Side-chain replacements in a minibinder against a Croceicoccus CHRD domain-containing protein

The binder covered a surface of the Croceicoccus CHRD domain-containing protein built mainly from strands, where exposed methionines lay among arginines and other polar residues. All structures and outcomes described here were computed, and none was measured in an assay.

Target sequence: MPAKADGHSQMLMTGLLGANEVPEGDPDGRGQFMGWVKDGQLCYRLMVNKIDAATMAHIHTAPAGANGPVAVPLEAPATGKAEGCADVDADLLAAMLASPADYYVNVHNAEYPGGAVRGQLMMHGM

Starting binder, a helical protein of 69 residues: SLDEEIVKLLHQIFDVLDDFTDKDFLTYKKLIARLFKAKTAKEKRKIVKKMKKILKRGKAKQAARIAAQ

Predicted complex (target, then binder):
């Protein structure tokens, strides 16, 4: 879906690394997440490389160093990239925008079912 | 606005990120870290200039890979 970035100035972002998982994930793995709000949905782009084929991806609720429940299911980047928009409760969207560091993106695969790569959200822009 | 320009640039970089050399990927990570710490438009514009340089190299790498397919 995300063809253009016109009209938005804020972005949730994170770089994903295996060292950020608890327990640690793939030491070679890396990823990038970008998310923004459009028409009440969380739209996003997610990429990974240097990991075995991804099976699941999520945003979870927890600060760095801790694990927590799934907040938003994401399309798994099985080919290395996933893009789309997720329906997210308005209160959850507001919480992620207000306190992004309490949320993380992670990507799972068969080798690392608990998570291959992870990163805490950060906000750029207004 | 400058923030809108930066967001557009970030999307463009994402399109070619997989084609970055390891050196340019490291540069990208450092620029993102600087972006989150930047407090002035002057600082942000310096970051944008460097982002455009790595974007140009990434686009060239991607084009070469596609031409070789």
């Amino acid at each position: 879906m995300p063809a253009k970035a016109d009209g938005h100035s804020q972005m949730l972002m994170t770089g994903l690394l295996g060292a950020n998982e608890v327990p640690e994930g793939d030491p070679d793995g890396r990823g990038q997440f970008m998310g923004w709000v459009k028409d009440g949905q969380l739209c996003y782009r997610l990429m990974v490389n240097k990991i075995d084929a991804a099976t699941m991806a999520h945003i979870h609720t927890a600060p760095a160093g801790a694990n927590g429940p799934v907040a938003v299911p994401l399309e798994a980047p099985a080919t290395g990239k996933a893009e789309g928009c997720a329906d997210v409760d308005a209160d959850l969207l507001a919480a992620m925008l207000a306190s992004p560091a309490d949320y993380y993106v992670n990507v799972h695969n068969a080798e690392y079912p608990g998570g291959a790569v992870r990163g805490q959200l950060m906000m750029h822009g207004m | 606005s400058l923030d809108e320009e930066i967001v557009k640039l970030l999307h463009q970089i994402f399109d070619v990120l997989d084609d970055f050399t390891d050196k340019d990927f490291l540069t990208y990570k450092k620029l993102i870290a600087r972006l989150f710490k930047a407090k002035t438009a002057k600082e942000k514009r310096k970051i944008v200039k460097k982002m455009k340089k790595i974007l140009k190299r990434g686009k060239a790498k991607q084009a070469a890979r596609i031409a070789a397919q």

Each candidate was made from the best design so far, the incumbent, and compared with it. Residues belong to the binder unless marked as the target's.

H11S/L17Y altered the first helix, where H11 hydrogen-bonded to target H8 and R45 and packed against target M11, M34 and W36, while L17 rested on target Q32 and M47. The candidate ranked far lower than the start. It could not be placed reliably on the target, so the damage could not be assigned to either replacement.

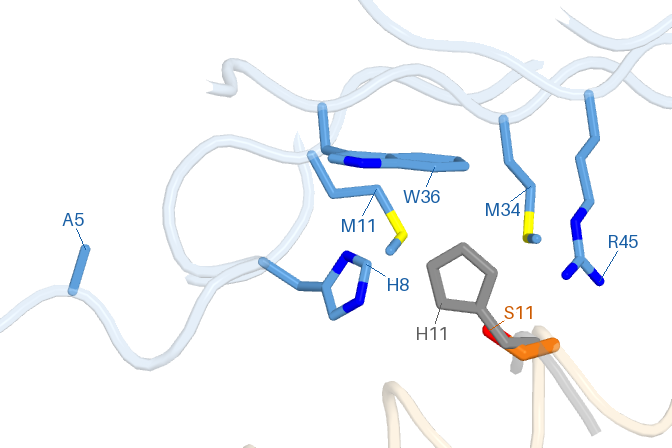
H11S near target H8, M34, W36 and R45, with the old side chain gray, the new one orange and target residues blue. The close-ups each come from a single predicted structure, whose polar contacts are dashed; the discussion ignores those that don't recur across predictions.

In E4D/I32V, the original glutamate lay against target S9 and the isoleucine grazed target M13. This pair scored above the start and became the incumbent. D4 kept no steady contact, but V32 settled onto target M13, L10 reached target M11, and L17 and D18 gained backbone hydrogen bonds with target R30. Some packing by I6, V7 and H11 was lost, suggesting that the shorter side chains let the binder reseat.

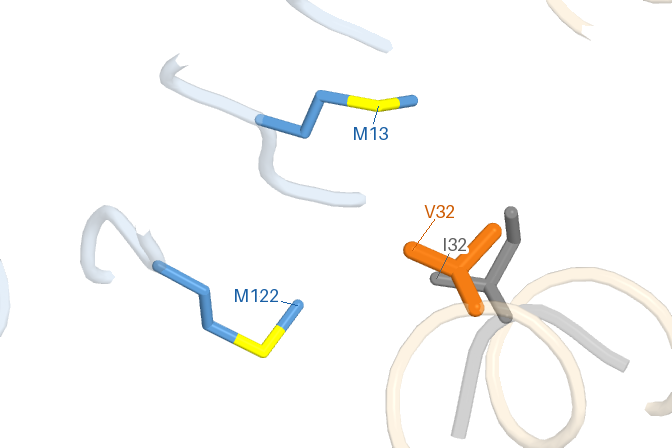
I32V beside target M13 and M122.

L35T/F36V changed the second helix, where L35 now only brushed target H124 and F36 lay across target M13, M122, M123 and H124. It came out far behind in the prediction. T35 hydrogen-bonded to target H124, but V36 reached only target M122. The new bond probably could not repay the loss of a broad aromatic surface.

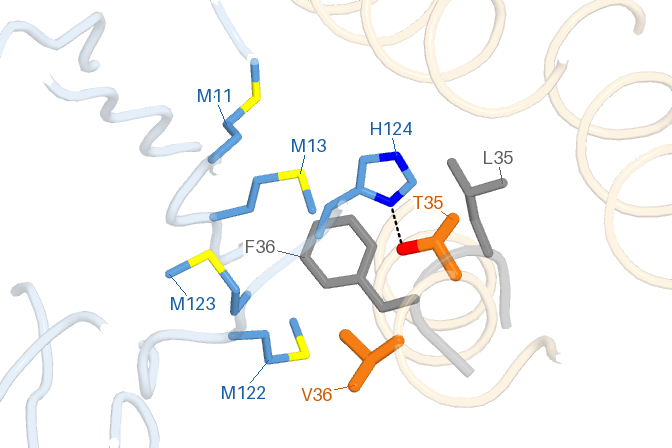
L35T/F36V with target M13, M122, M123 and H124.

D15L/Y28F replaced an aspartate salt-bridged to target R45 and a tyrosine that skimmed target M13 and Q32. The result scored far below the incumbent. No dependable binding geometry emerged, although loss of the charge pair was a plausible cause.

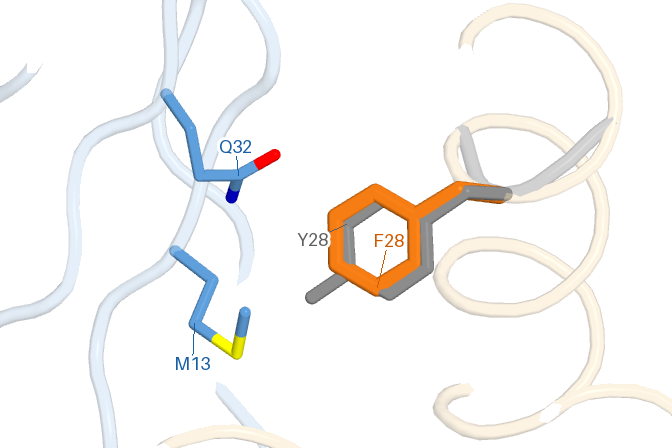
Y28F overlaid on the incumbent's pose, near target M13 and Q32.

Before V7K/L10F, the valine contacted target H8 and the leucine target M11 and M13. The ranking hardly moved, and the incumbent stayed. K7 lay against target M11 and F10 extended to target M34, but H11 lost its hydrogen bond to target H8 and D18 its backbone bond with target N49. Gains and losses may have cancelled.

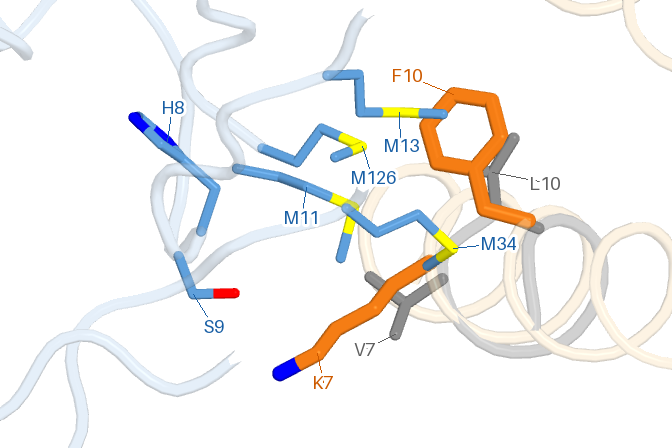
V7K/L10F with target H8, M11, M13 and M34.

H11Y/F14V exchanged the histidine bonded to target H8 and R45 and a phenylalanine nestled among target Q32, M34, R45, L46, M47 and K81. It ranked far lower, with no trustworthy placement on the target. Tyrosine may have been too large for one site, or valine too small for the other.

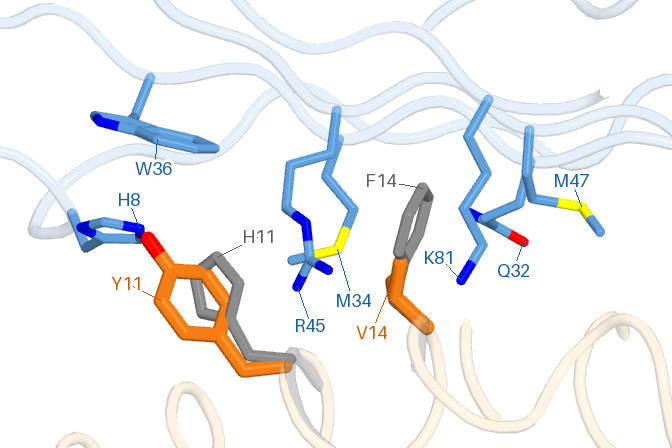
H11Y/F14V overlaid on the incumbent's pose, among target H8, M34, W36, R45 and M47.

D15V/L26V involved the salt-bridge partner of target R45 and a leucine resting on target L17. The prediction put this candidate far behind. V15 scarcely reached target R45 and K81, and V26 had no lasting contact. As with leucine at position 15, the missing negative charge was the likelier explanation.

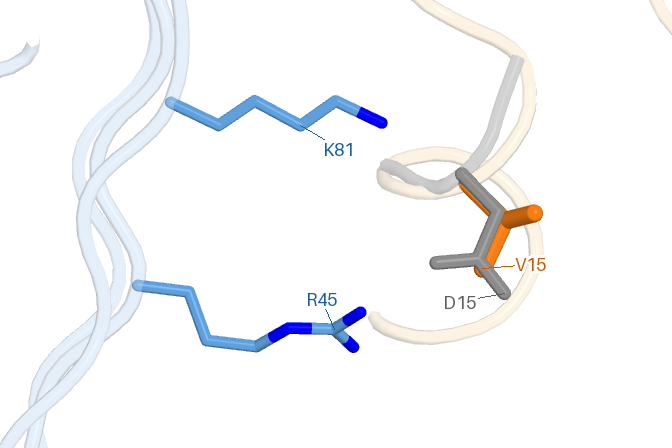
D15V near target R45 and K81.

D3E/D18E lengthened two acidic residues. D3 had touched target M126, while D18 had hydrogen-bonded to target N49 and made backbone bonds with target R30 and N49. The candidate ranked higher and was carried forward. E3 hydrogen-bonded to target H124, and E18 kept the backbone bonds. Added reach at position 3 may have helped, though neither replacement was tested alone.

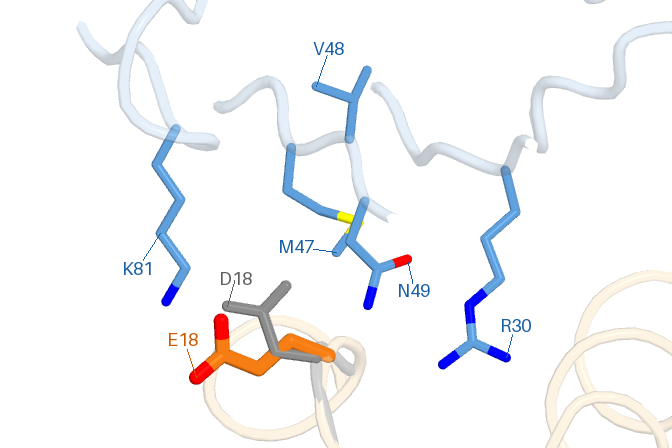
D18E with target R30, M47, N49 and K81.

E3Q/D15L removed the charges facing target H124 and R45, respectively. It scored far below the new incumbent. Q3 still bonded to target H124 and added a bond to the backbone of target H8, whereas L15 only grazed target R45 and K81. The broken salt bridge again seemed responsible.

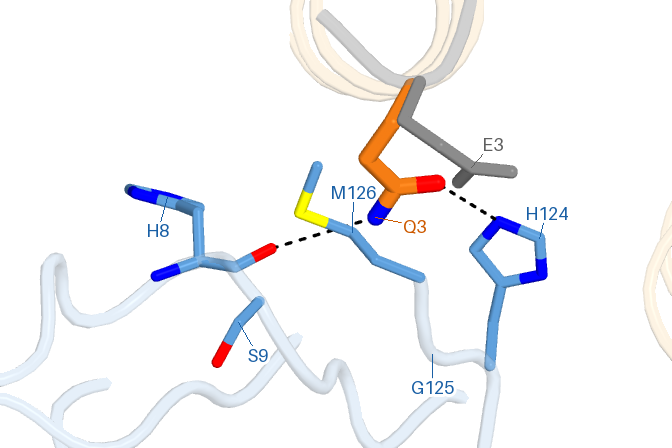
E3Q near target H8, H124 and M126.

K46R/A64K altered third-helix residues that had no steady contact with the target. The candidate ranked about level and was not kept. Neither new side chain engaged the target, which probably explained the indifference.

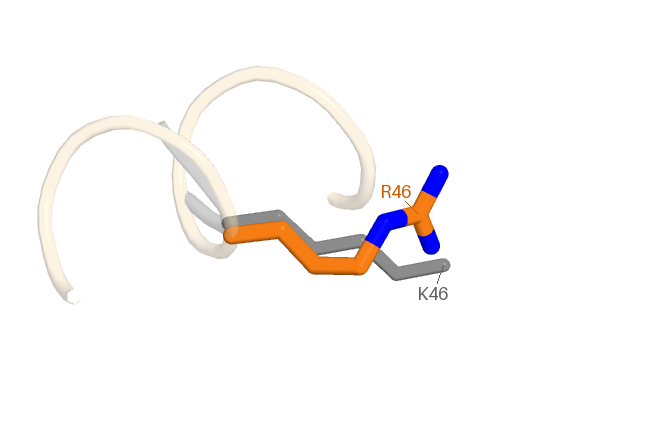
K46R, with no target residue close enough to be drawn.

In I6V/F14Y, the isoleucine had brushed target H124 and the phenylalanine had filled the site around target M34 and M47. This pair also scored about the same, leaving the incumbent in place. V6 remained peripheral, while Y14 preserved most of the packing and hydrogen-bonded to the backbone of target L46 and M47. Those bonds may only have repaid the cost of taking a hydroxyl out of water.

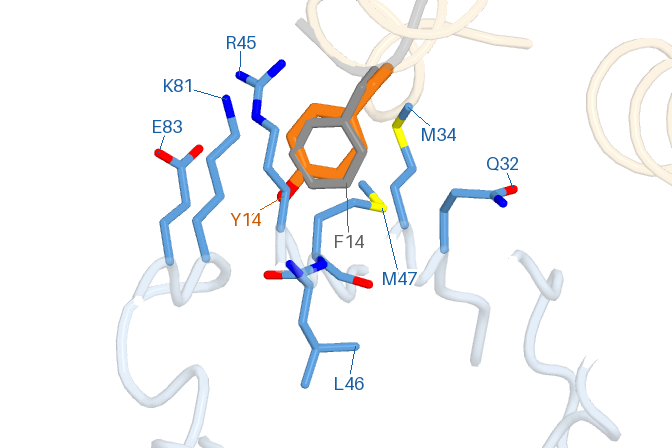
F14Y among target Q32, M34, R45, L46 and M47.

F20V/K29E changed a loop residue with a backbone bond to target R30 and a lysine lying against target G15 and L17. It came out ahead and became the incumbent. V20 retained the backbone bond, E29 hydrogen-bonded to target Q32 and the backbone of target G15, and E18 gained packing against target N49. The ability of glutamate to accept hydrogen bonds offered a likely reason, although V20 may have contributed.

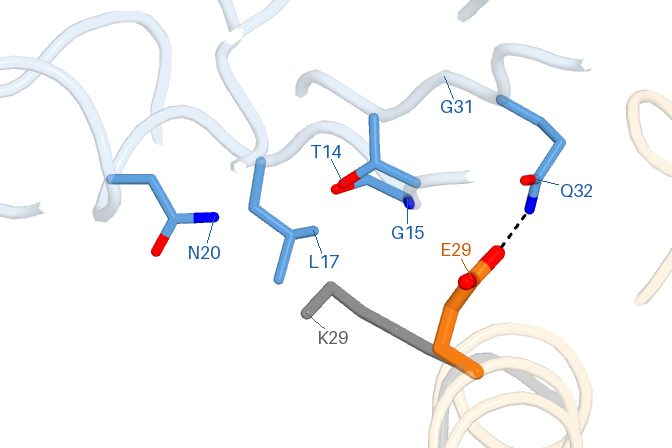
K29E with target G15, L17 and Q32.

D4R/T21S replaced an aspartate that skimmed target A5 and a threonine backbone-bonded to target R30. The ranking was essentially unchanged, and neither replacement was adopted. S21 kept its bond and R4 formed a salt bridge with target D6, perhaps too exposed to water to add much.

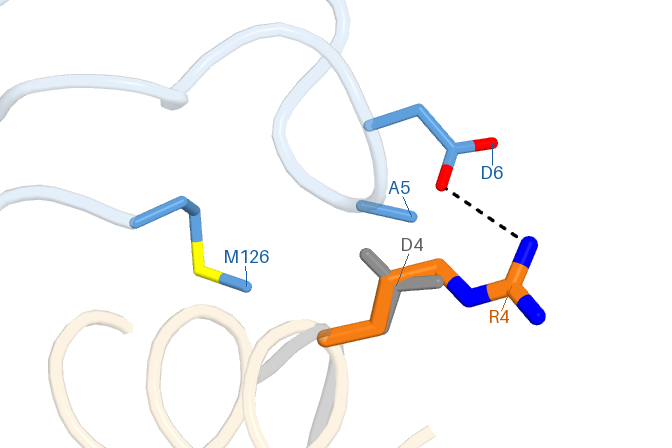
D4R near target A5, D6 and M126.

For L26V/A33T, the original leucine packed against target L17 and the alanine just reached target M122. The candidate finished about even with the incumbent, which stayed. V26 lost its contact while T33 packed against target M122. Unless that gain masked a large loss, L26V was mild, pointing to D15V as the harmful half of the earlier pair.

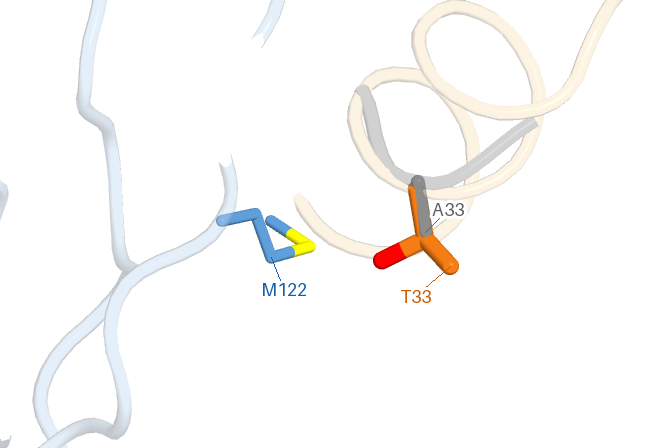
A33T beside target M122.

D4E/Y28H altered residues with only glancing contacts, D4 with target A5 and Y28 with target M13 and Q32. It scored on a par with the incumbent and was set aside. E4 had no steady partner, H28 brushed target Q32, and E18 lost its backbone bond with target R30 and its packing on target N49. Both edited positions appeared to contribute little.

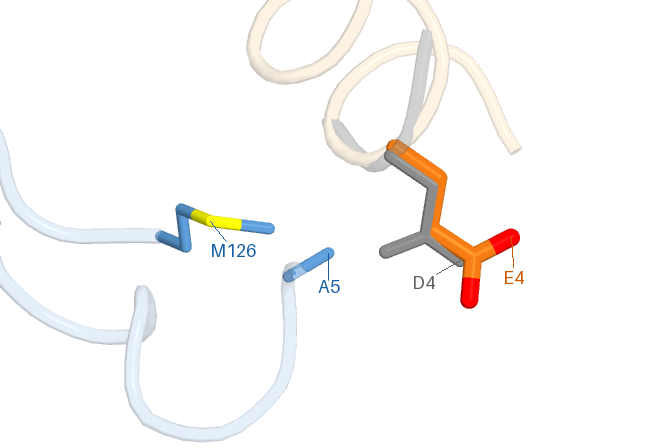
D4E near target A5 and M126.

F14M/A33I replaced the ring seated by target M34 and M47 and the alanine near target M122. The prediction showed no real difference, so the incumbent remained. M14 kept contact with target Q32, R45, L46 and M47, and I33 leaned on target M122. A long, flexible hydrophobic side chain could apparently stand in for the ring, possibly with help from I33.

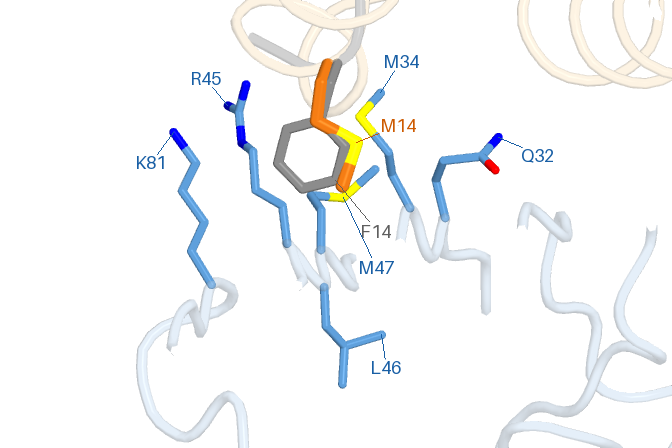
F14M among target Q32, M34, R45, L46 and M47.

E18L/Y28N changed the glutamate that made backbone bonds with target R30 and N49, along with the tyrosine near target M13 and Q32. This candidate ranked lower. N28 grazed target Q32, and L18 packed against target M47, N49 and K81 without the former bonds. L17 and T21 also lost their backbone bonds with target R30, suggesting that the new packing displaced the helix end and loop.

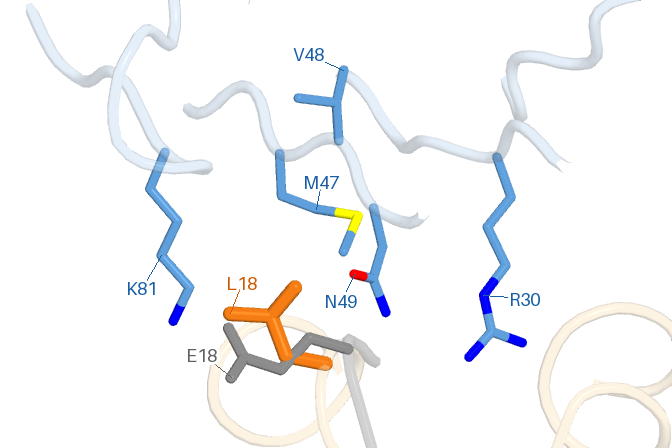
E18L with target R30, M47, N49 and K81.

H11S/E18F replaced that same glutamate and the histidine held by target H8, M34, W36 and R45. It came out far behind. S11 made only faint contacts, and F18 spread over target M47, V48, N49, G80 and K81, while L17 and V20 lost backbone bonds with target R30. Both an emptied histidine site and a disturbed loop probably mattered.

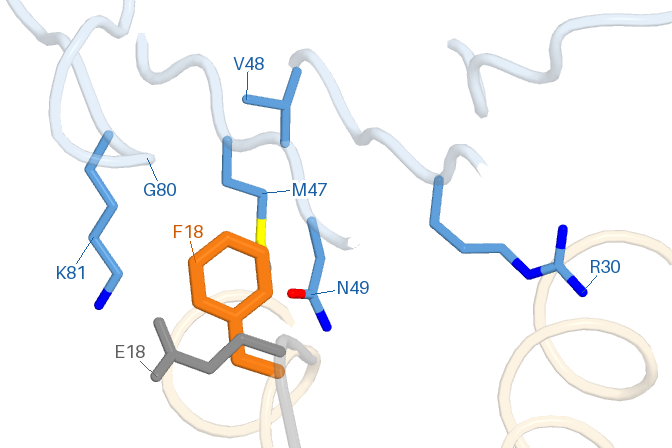
E18F with target R30, M47, V48, N49, G80 and K81.

The best design overall carried D3E/E4D/D18E/F20V/K29E/I32V. It ranked far higher than the start, and its interface was predicted with confidence.

Final sequence: SLEDEIVKLLHQIFDVLEDVTDKDFLTYEKLVARLFKAKTAKEKRKIVKKMKKILKRGKAKQAARIAAQ

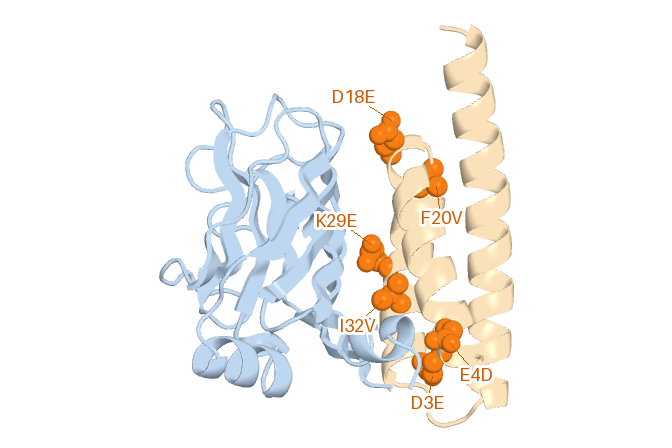
The whole final complex, with the target pale blue, the binder pale orange and side chains that differ from the start as orange spheres.

The predictions favored a binder that covered the target's methionines with hydrophobic side chains and satisfied the polar residues around them. Because replacements came in pairs, the role of each position remained an inference. The interface appeared to rest on histidine at 11, bonded to target H8 and R45; aspartate at 15, paired with target R45; a large side chain at 14, whether phenylalanine, tyrosine or methionine, against target M47; and phenylalanine at 36, across target M13 and M122 to H124. L10 and V32 added cover over target M13.

Around this core, the favored design had glutamates at 3, 18 and 29, facing target H124, N49 and Q32, respectively, and backbone bonds from the helix end and loop to target R30. The predictions argued against serine or tyrosine at 11, valine at 14 or 36, and hydrophobic residues at 15 or 18. Extra contacts at the rim, as at positions 4 and 33, brought no evident gain in predicted binding.